# Fitting a minibinder to the strand edge of Elongin-B

The starting design is a 72-residue minibinder that lays its first strand alongside a strand of its target, Elongin-B, and rests a helix on the neighboring surface.

Target sequence: MDVFLMVRRKNVTLFLDAKESTTVIELKKIIKGILKKNLDEILLYKDNQQIDETKTLGDVGYTSVTAKAQAPATIGLVFKQDDGTFEPLEITELSTPPDLPEVMKPQETAASHAQECN

Starting design: QQIVIFRIRGKIFIFNLKNFSELFLIKLFLLLIFLVKEGVTEVKDVKADKNSVSLYKKKNGKEFYEKYDFNQ

The predicted pose of the binder on its target:
Amino acid sequence: MDVFLMVRRKNVTLFLDAKESTTVIELKKIIKGILKKNLDEILLYKDNQQIDETKTLGDVGYTSVTAKAQAPATIGLVFKQDDGTFEPLEITELSTPPDLPEVMKPQETAASHAQECN
Amino acid sequence: QQIVIFRIRGKIFIFNLKNFSELFLIKLFLLLIFLVKEGVTEVKDVKADKNSVSLYKKKNGKEFYEKYDFNQ
Repeated sequence: MDVFLMVRRKNVTLFLDAKESTTVIELKKIIKGILKKNLDEILLYKDNQQIDETKTLGDVGYTSVTAKAQAPATIGLVFKQDDGTFEPLEITELSTPPDLPEVMKPQETAASHAQECN
Repeated sequence: QQIVIFRIRGKIFIFNLKNFSELFLIKLFLLLIFLVKEGVTEVKDVKADKNSVSLYKKKNGKEFYEKYDFNQ
């Protein structure tokens, strides 16, 4: 009954565990505490559809089968802009082709075993 | 610039990690889940390279330095 999620917005990724019985409003409260945004300043999306706050994660489709620790499910996150409108949602995980051929190489670290001498 | 935050069973871990793939971050997530299940209460001084993570962890009031190789 555990579910594992990635909450993603632009350069921010929040990995978390929850329960299928966790409500969306409870999840928003967790995000508020971490990212310091008011509940009315954030929206959560599954794919391109805004998630109903009164439903549980299980009701929305996040289950222990679809949201595993080794393959967490993604929730989109958008913030309210200064003009009172919400920013557009971009779901970068659905844009697969450009990232794979140029796998971000970490800064070169050919000495990956250098710490074994301790 | 990436901002990556982990929240596992109410414990929050924030790492200043740059230039790491989503796959690496998922492996780190799995490691942190495992450590929390073993009773680790704190993790600090995290160093990562291409296929491994080295860190200090606190368990039962003691600190341990360990390296975890993601290829194993």

All structures and outcomes here come from predicted complexes and computed assessments of their interfaces, not from measurements.

Binder Ile3, Ile5 and Arg7 form backbone hydrogen bonds with target Asn11, Thr13, Phe15 and Asp17, extending the target's sheet. On the binder's helix, Leu25, Phe29 and Ile33 cover a hydrophobic patch around target Phe4 and Phe15, while Ile26 and Leu30 meet the target loop containing Ala69, Gln70 and Pro72.

Each candidate is built from, and compared with, the best design so far, called the template.

## The paired strand and the helix

Candidate 1. What happens when V4F and I33F put aromatic rings on the strand and helix?

Result: Predicted binding is reduced. Binder Phe4 touches target Thr13 and Leu94, whereas valine touched Phe15. Binder Phe33 keeps its contact with target Phe4 and adds Asp17. The pose shifts, suggesting that one or both rings are too bulky for the original fit.

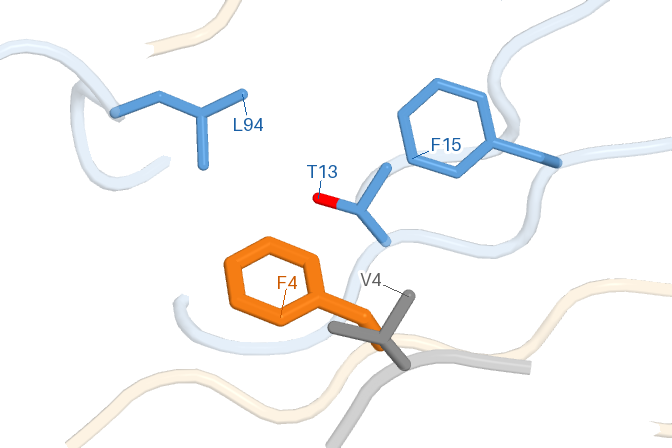
V4F is shown with target Thr13, Phe15 and Leu94, with the old side chain gray, the new one orange and target residues blue. Only one of the repeated predictions is pictured each time, with dashes for its possible hydrogen bonds; only those that persist from model to model count as bonds in the text.

Candidate 2. How does the design respond to I3A, R7D and L30F?

Result: It ranks worse. Binder Ala3 keeps its backbone bonds but no longer reaches target Val12. Asp7 loses target Ile30 and the backbone bond to Asp17, and binder Phe30 loses target Gln70. Binder Ile12 meets target Ile34 in the shifted pose, but apparently cannot offset these combined losses.

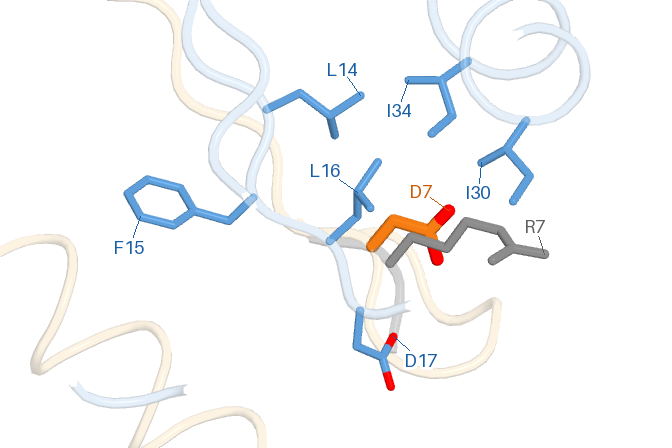
R7D is shown with target Leu14 through Asp17, Ile30 and Ile34.

Candidate 3. What follows from replacing two phenylalanines through F20Q and F34R?

Result: Predicted binding is improved, and this becomes the template. Neither phenylalanine had a lasting contact with the target. Binder Gln20 only grazes target Leu94 and Ser95, and Arg34 stays clear. Polar residues may suit these peripheral sites, though the contacts do not explain the gain.

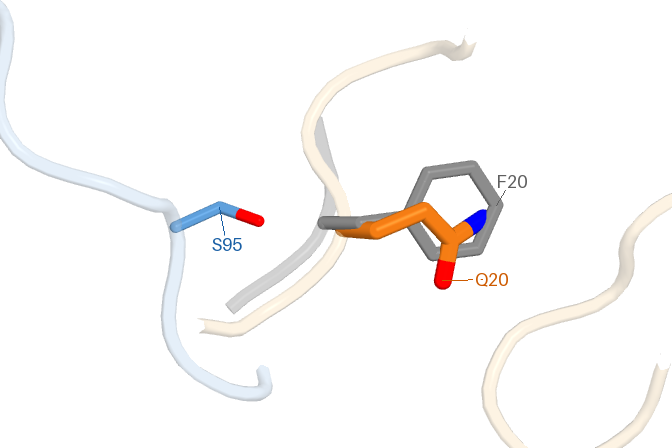
F20Q is shown near target Ser95, with the old binder laid onto the new pose.

Candidate 4. How do the aromatic mutations R7F, E22Y and I26F fare together?

Result: The combination is computed to be unfavorable. Binder Phe7 keeps arginine's contacts and adds target Leu16. Tyr22 loses target Met6, while binder Phe26 picks up target Met6 and Phe15. The helix rings may compete for space, and reaching more target residues need not mean a better fit.

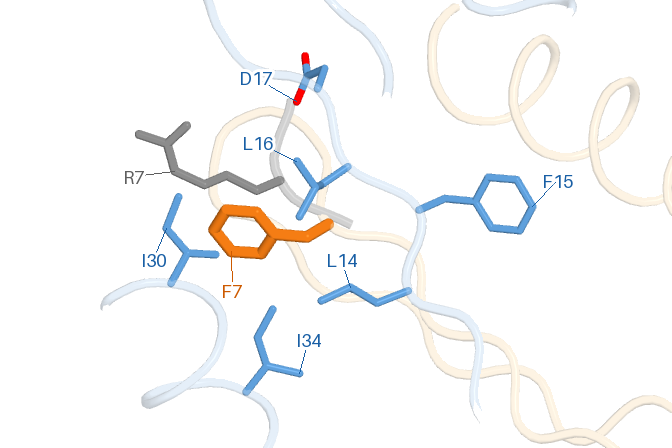
R7F is shown among target Leu14 through Asp17, Ile30 and Ile34.

Candidate 5. What do I3L and Q20M do?

Result: Predicted binding is essentially unchanged, so the template stays. Binder Leu3 reproduces isoleucine's backbone bonds and its contact with target Val12, as might be expected of a similarly sized aliphatic residue. Met20, like glutamine, only brushes target Leu94 and Ser95.

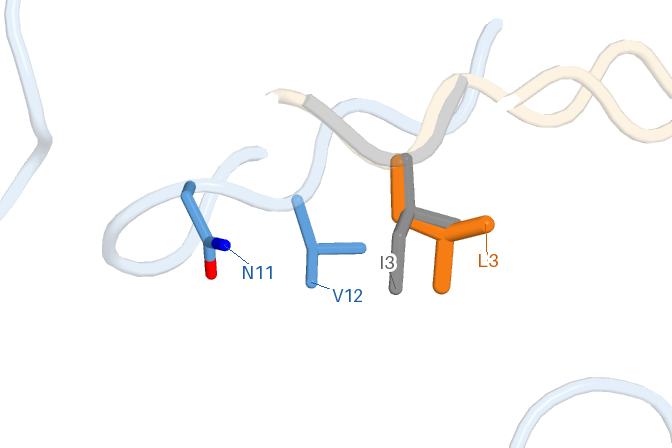
I3L is shown beside target Asn11 and Val12.

Candidate 6. Where does a design carrying R7Y, Q20S and F29L rank?

Result: It ranks worse. Binder Phe29 spanned target Phe4, Phe15, Leu16 and Pro72, but leucine reaches only Phe15. Binder Tyr7 adds target Leu16 and loses the backbone bond to Asp17, while Ser20 gains one to target Ser95. The pose shifts, and binder Glu22 leaves target Met6. Poorer coverage of the hydrophobic patch is a plausible cause, although F29L is not isolated.

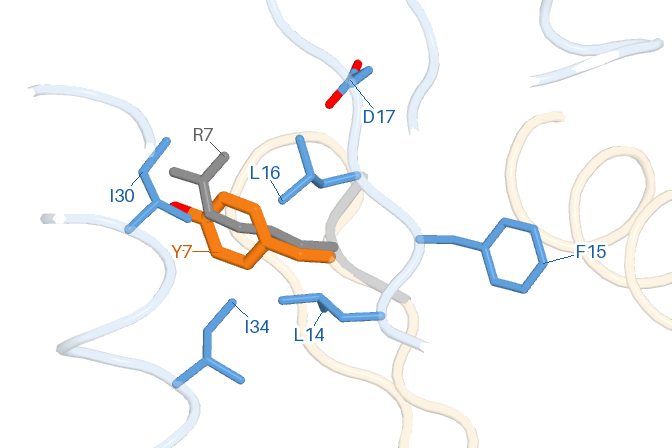
R7Y is shown with target Leu14 through Asp17, Ile30 and Ile34.

Candidate 7. What is the effect of Q2Y, E22W and I26W?

Result: This candidate is predicted to bind far worse. Binder Tyr2 settles against target Asn11, Trp22 exchanges target Leu94 for Arg8 and Pro98, and Trp26 exchanges target Gln70 for Phe15. Two tryptophans a helical turn apart may be too large for this surface.

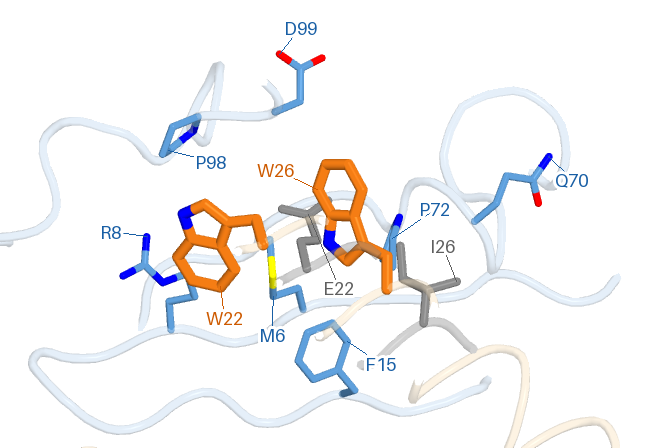
I26W and E22W are shown with target residues including Met6, Arg8, Phe15, Gln70, Pro72 and Pro98.

## The strand ends and the surrounding scaffold

Candidate 8. What happens when I3L is combined with L23R and F24Y?

Result: The design ranks better and becomes the template. Binder Leu3 again preserves isoleucine's contacts, and positions 23 and 24 make no lasting target contact before or after. The pose shifts, with binder Phe29 losing target Leu16. Since I3L was part of a neutral pair in candidate 5, the more polar helix residues may be helping indirectly.

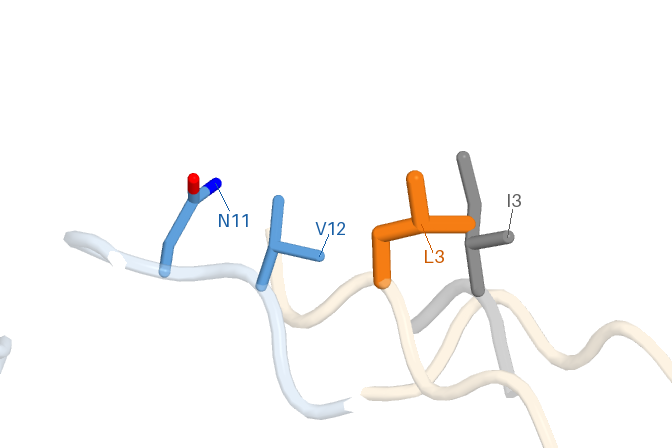
I3L is shown next to target Asn11 and Val12.

Candidate 9. How do L3F, N19V and A48G affect the prediction?

Result: The ranking is about the same, and the template is retained. Binder Phe3 adds contact with target Asn11, Val19 meets target Thr96 where asparagine grazed Ser95, and position 48 stays off the interface. In the shifted pose, binder Gln2 rests against target Asn11 and Leu94, and Glu22 forms a salt bridge with target Arg8. These additions bring no net predicted benefit.

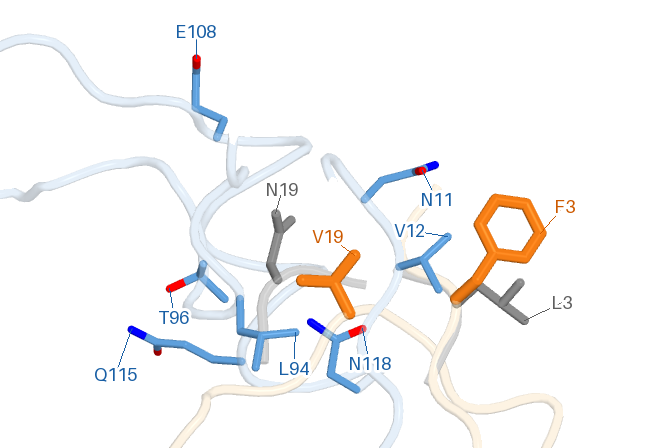
L3F and N19V are shown with target residues including Asn11, Val12, Leu94 and Thr96.

Candidate 10. What comes of R7N, D49E and K58I?

Result: Predicted binding holds level, so none is adopted. The pose shifts, and the shorter binder Asn7 loses target Ile30 and the backbone bond to Asp17, keeping Phe15 and Ile34 as partners. Binder positions 49 and 58 do not engage the target. Arginine's reach appears dispensable, unless the other mutations compensate.

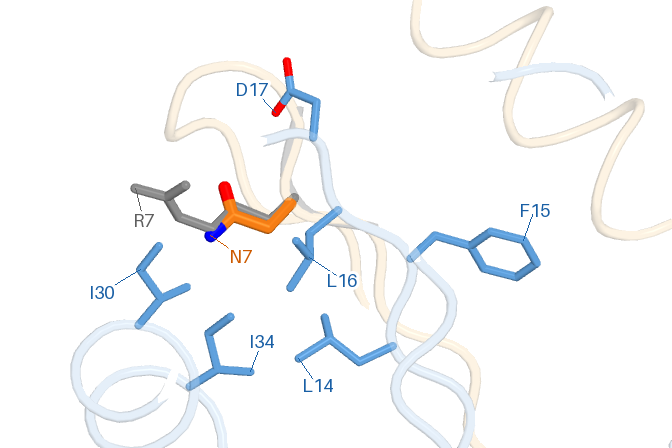
R7N is shown with target Leu14 through Asp17, Ile30 and Ile34.

Candidate 11. How does the combination of I12N, L30R and D49E compare?

Result: It is computed to be unfavorable. Binder Asn12 contacts target Ile34 more fully than isoleucine did, Arg30 retains target Ala69 and Gln70, and Glu49 stays clear. Binder Phe29 also regains target Leu16. The contacts do not explain the decline, though partly burying polar groups could carry a cost.

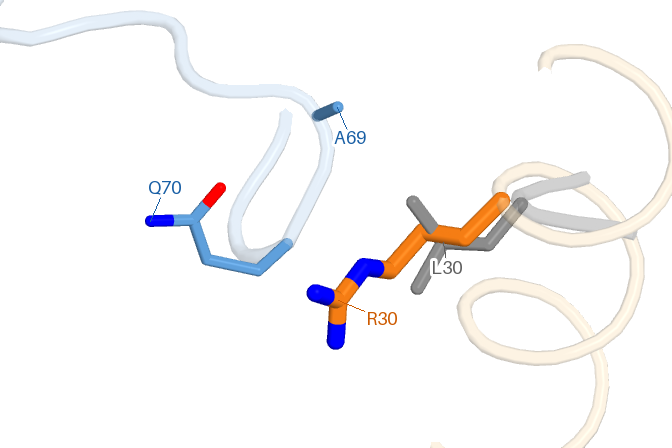
L30R is shown beside target Ala69 and Gln70.

Candidate 12. What do F6Y, R7F and E22R change?

Result: Predicted binding is about the same, and the template stands. Binder Tyr6 keeps a ring against target Phe15. Phe7 gains target Leu16 but loses the backbone bond to Asp17, and Arg22 loses target Met6. Candidate 4 also had R7F and lost this Met6 contact, so its decline more likely reflects its helix aromatics.

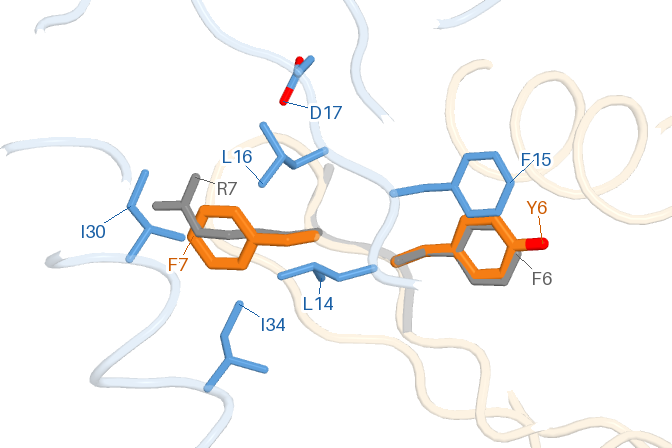
R7F and F6Y are shown with target Leu14 through Asp17, Ile30 and Ile34.

## The loop before the helix, the outer strands and the N-terminus

Candidate 13. What is the outcome of Q20I with R23K?

Result: Predicted binding is reduced. Binder Ile20 forms a backbone bond with target Ser95, which glutamine only skimmed, while position 23 remains off the interface. The pose shifts, and binder Ile26 loses a contact with target Phe15. The new loop arrangement may come at the expense of the helix's seating.

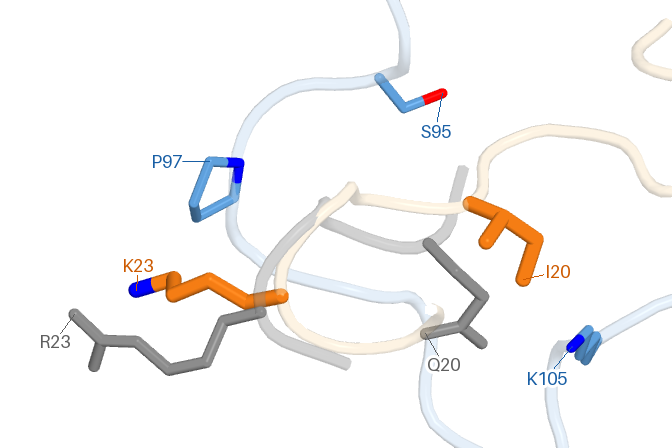
Q20I and R23K are shown with target Ser95, Pro97 and Lys105, with the old binder laid onto the new pose.

Candidate 14. How do D45L, V46A and K58I, in the binder's third and fourth strands, fare?

Result: The design is predicted to bind better and becomes the template. None of these positions steadily touches the target before or after, so any benefit is presumably indirect, perhaps through the binder's fold. K58I also appeared in the neutral candidate 10, but neither candidate isolates it.

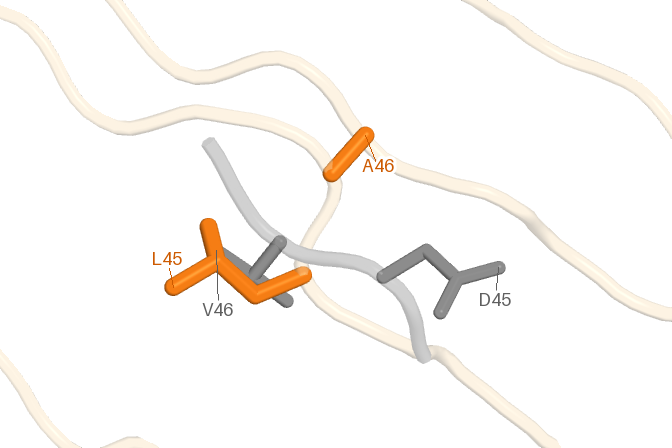
D45L and V46A are shown, with no target residue close enough to be drawn.

Candidate 15. What happens with L3E, Q20A and K57F?

Result: The ranking is essentially unchanged, leaving the template in place. Binder Glu3 gives up its backbone bonds to target Asn11 and Thr13 and its contact with Val12, and binder Gln1 loses its bond to Asn11. Binder Ala20 remains marginal and Phe57 stays clear. Meanwhile, binder Val4 gains target Thr13 and Phe29 gains target Leu16, which may offset the frayed strand end.

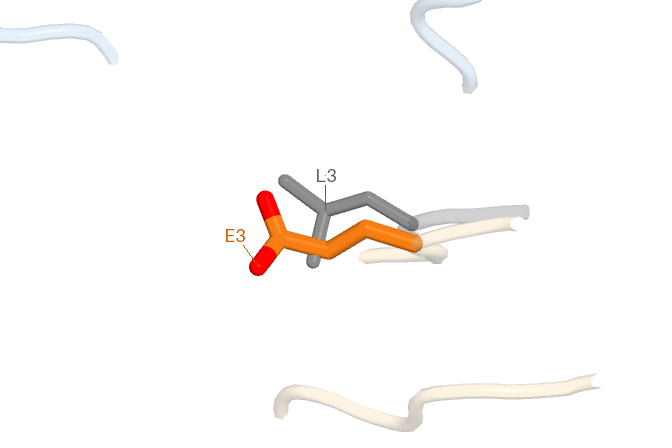
L3E is shown with the old binder laid onto the new pose and no target residue close enough to be drawn.

Candidate 16. Where do I12Y and N19L leave the design?

Result: It ranks worse. Binder Tyr12 leans on target Ile34, which isoleucine only brushed. Leu19 touches target Leu94 but lacks the backbone bond that Asn19 makes to target Ser95 in this template. Either that loss or the bulkier ring could be responsible.

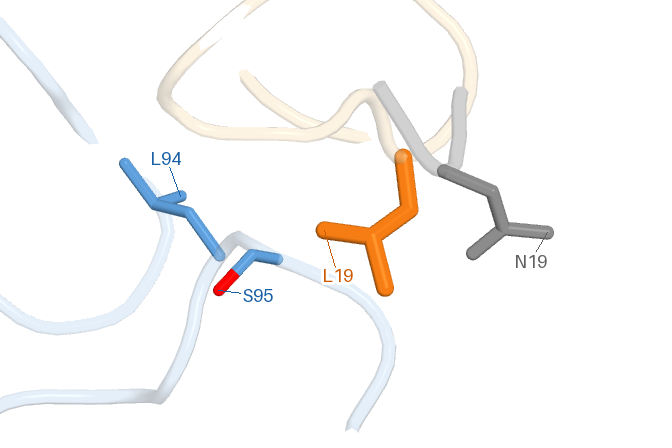
N19L is shown with target Leu94 and Ser95.

Candidate 17. What is predicted for Q1M, L3Y and L30I?

Result: Predicted binding is greatly reduced. Binder Met1 and Tyr3 lose the hydrogen bonds to the target's Asn11 to Thr13 stretch and now only skim it. The pose shifts, although binder Ile30 keeps target Ala69 and Gln70, and Phe29 gains target Leu16. Candidate 15 tolerated similar fraying, so the shift or isoleucine's different branching may also matter.

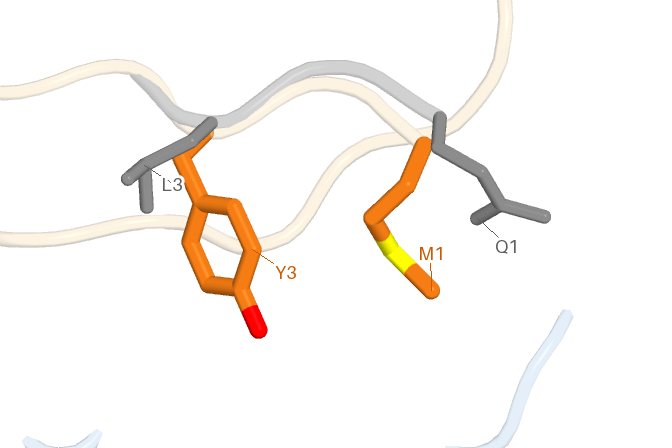
L3Y and Q1M are shown with the old binder laid onto the new pose and no target residue close enough to be drawn.

## The whole interface

Candidate 14 is the best design overall, carrying I3L, F20Q, L23R, F24Y, F34R, D45L, V46A and K58I. It ranks far better than the start, and its interface is predicted with confidence.

Final design: QQLVIFRIRGKIFIFNLKNQSERYLIKLFLLLIRLVKEGVTEVKLAKADKNSVSLYKIKNGKEFYEKYDFNQ

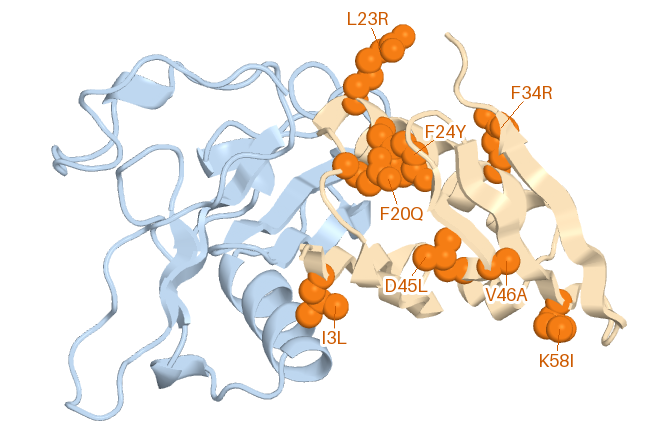
The final complex is shown with the target pale blue, the binder pale orange and the side chains that differ from the start as orange spheres.

The predictions favor a binder strand paired with target Asn11 through Asp17. Binder Ile5 lies against target Leu14 and Ile34, while Val4 and Phe6 give target Phe15 hydrophobic cover. Binder positions 3 and 7 appear more permissive: leucine, isoleucine and phenylalanine all preserve pairing at 3, and arginine at 7 gives way to asparagine or phenylalanine in neutral combinations.

On the binder's helix, they favor a broad aromatic side chain at 29 over target Phe4, Phe15 and Pro72, surrounded by the aliphatic Leu25, Ile26, Leu30 and Ile33. At the rim, binder Asn19 and Ser21 meet target Ser95, and Glu22 rests against target Met6 and Leu94.

The predictions disfavor combinations that put aromatics at binder positions 4, 22, 26 or 33, shrink Phe29, or replace Ile12 or Leu30, though none of these mutations is tested alone. The favored designs keep the central contacts and mainly change residues outside them, including more polar side chains at binder positions 20, 23, 24 and 34.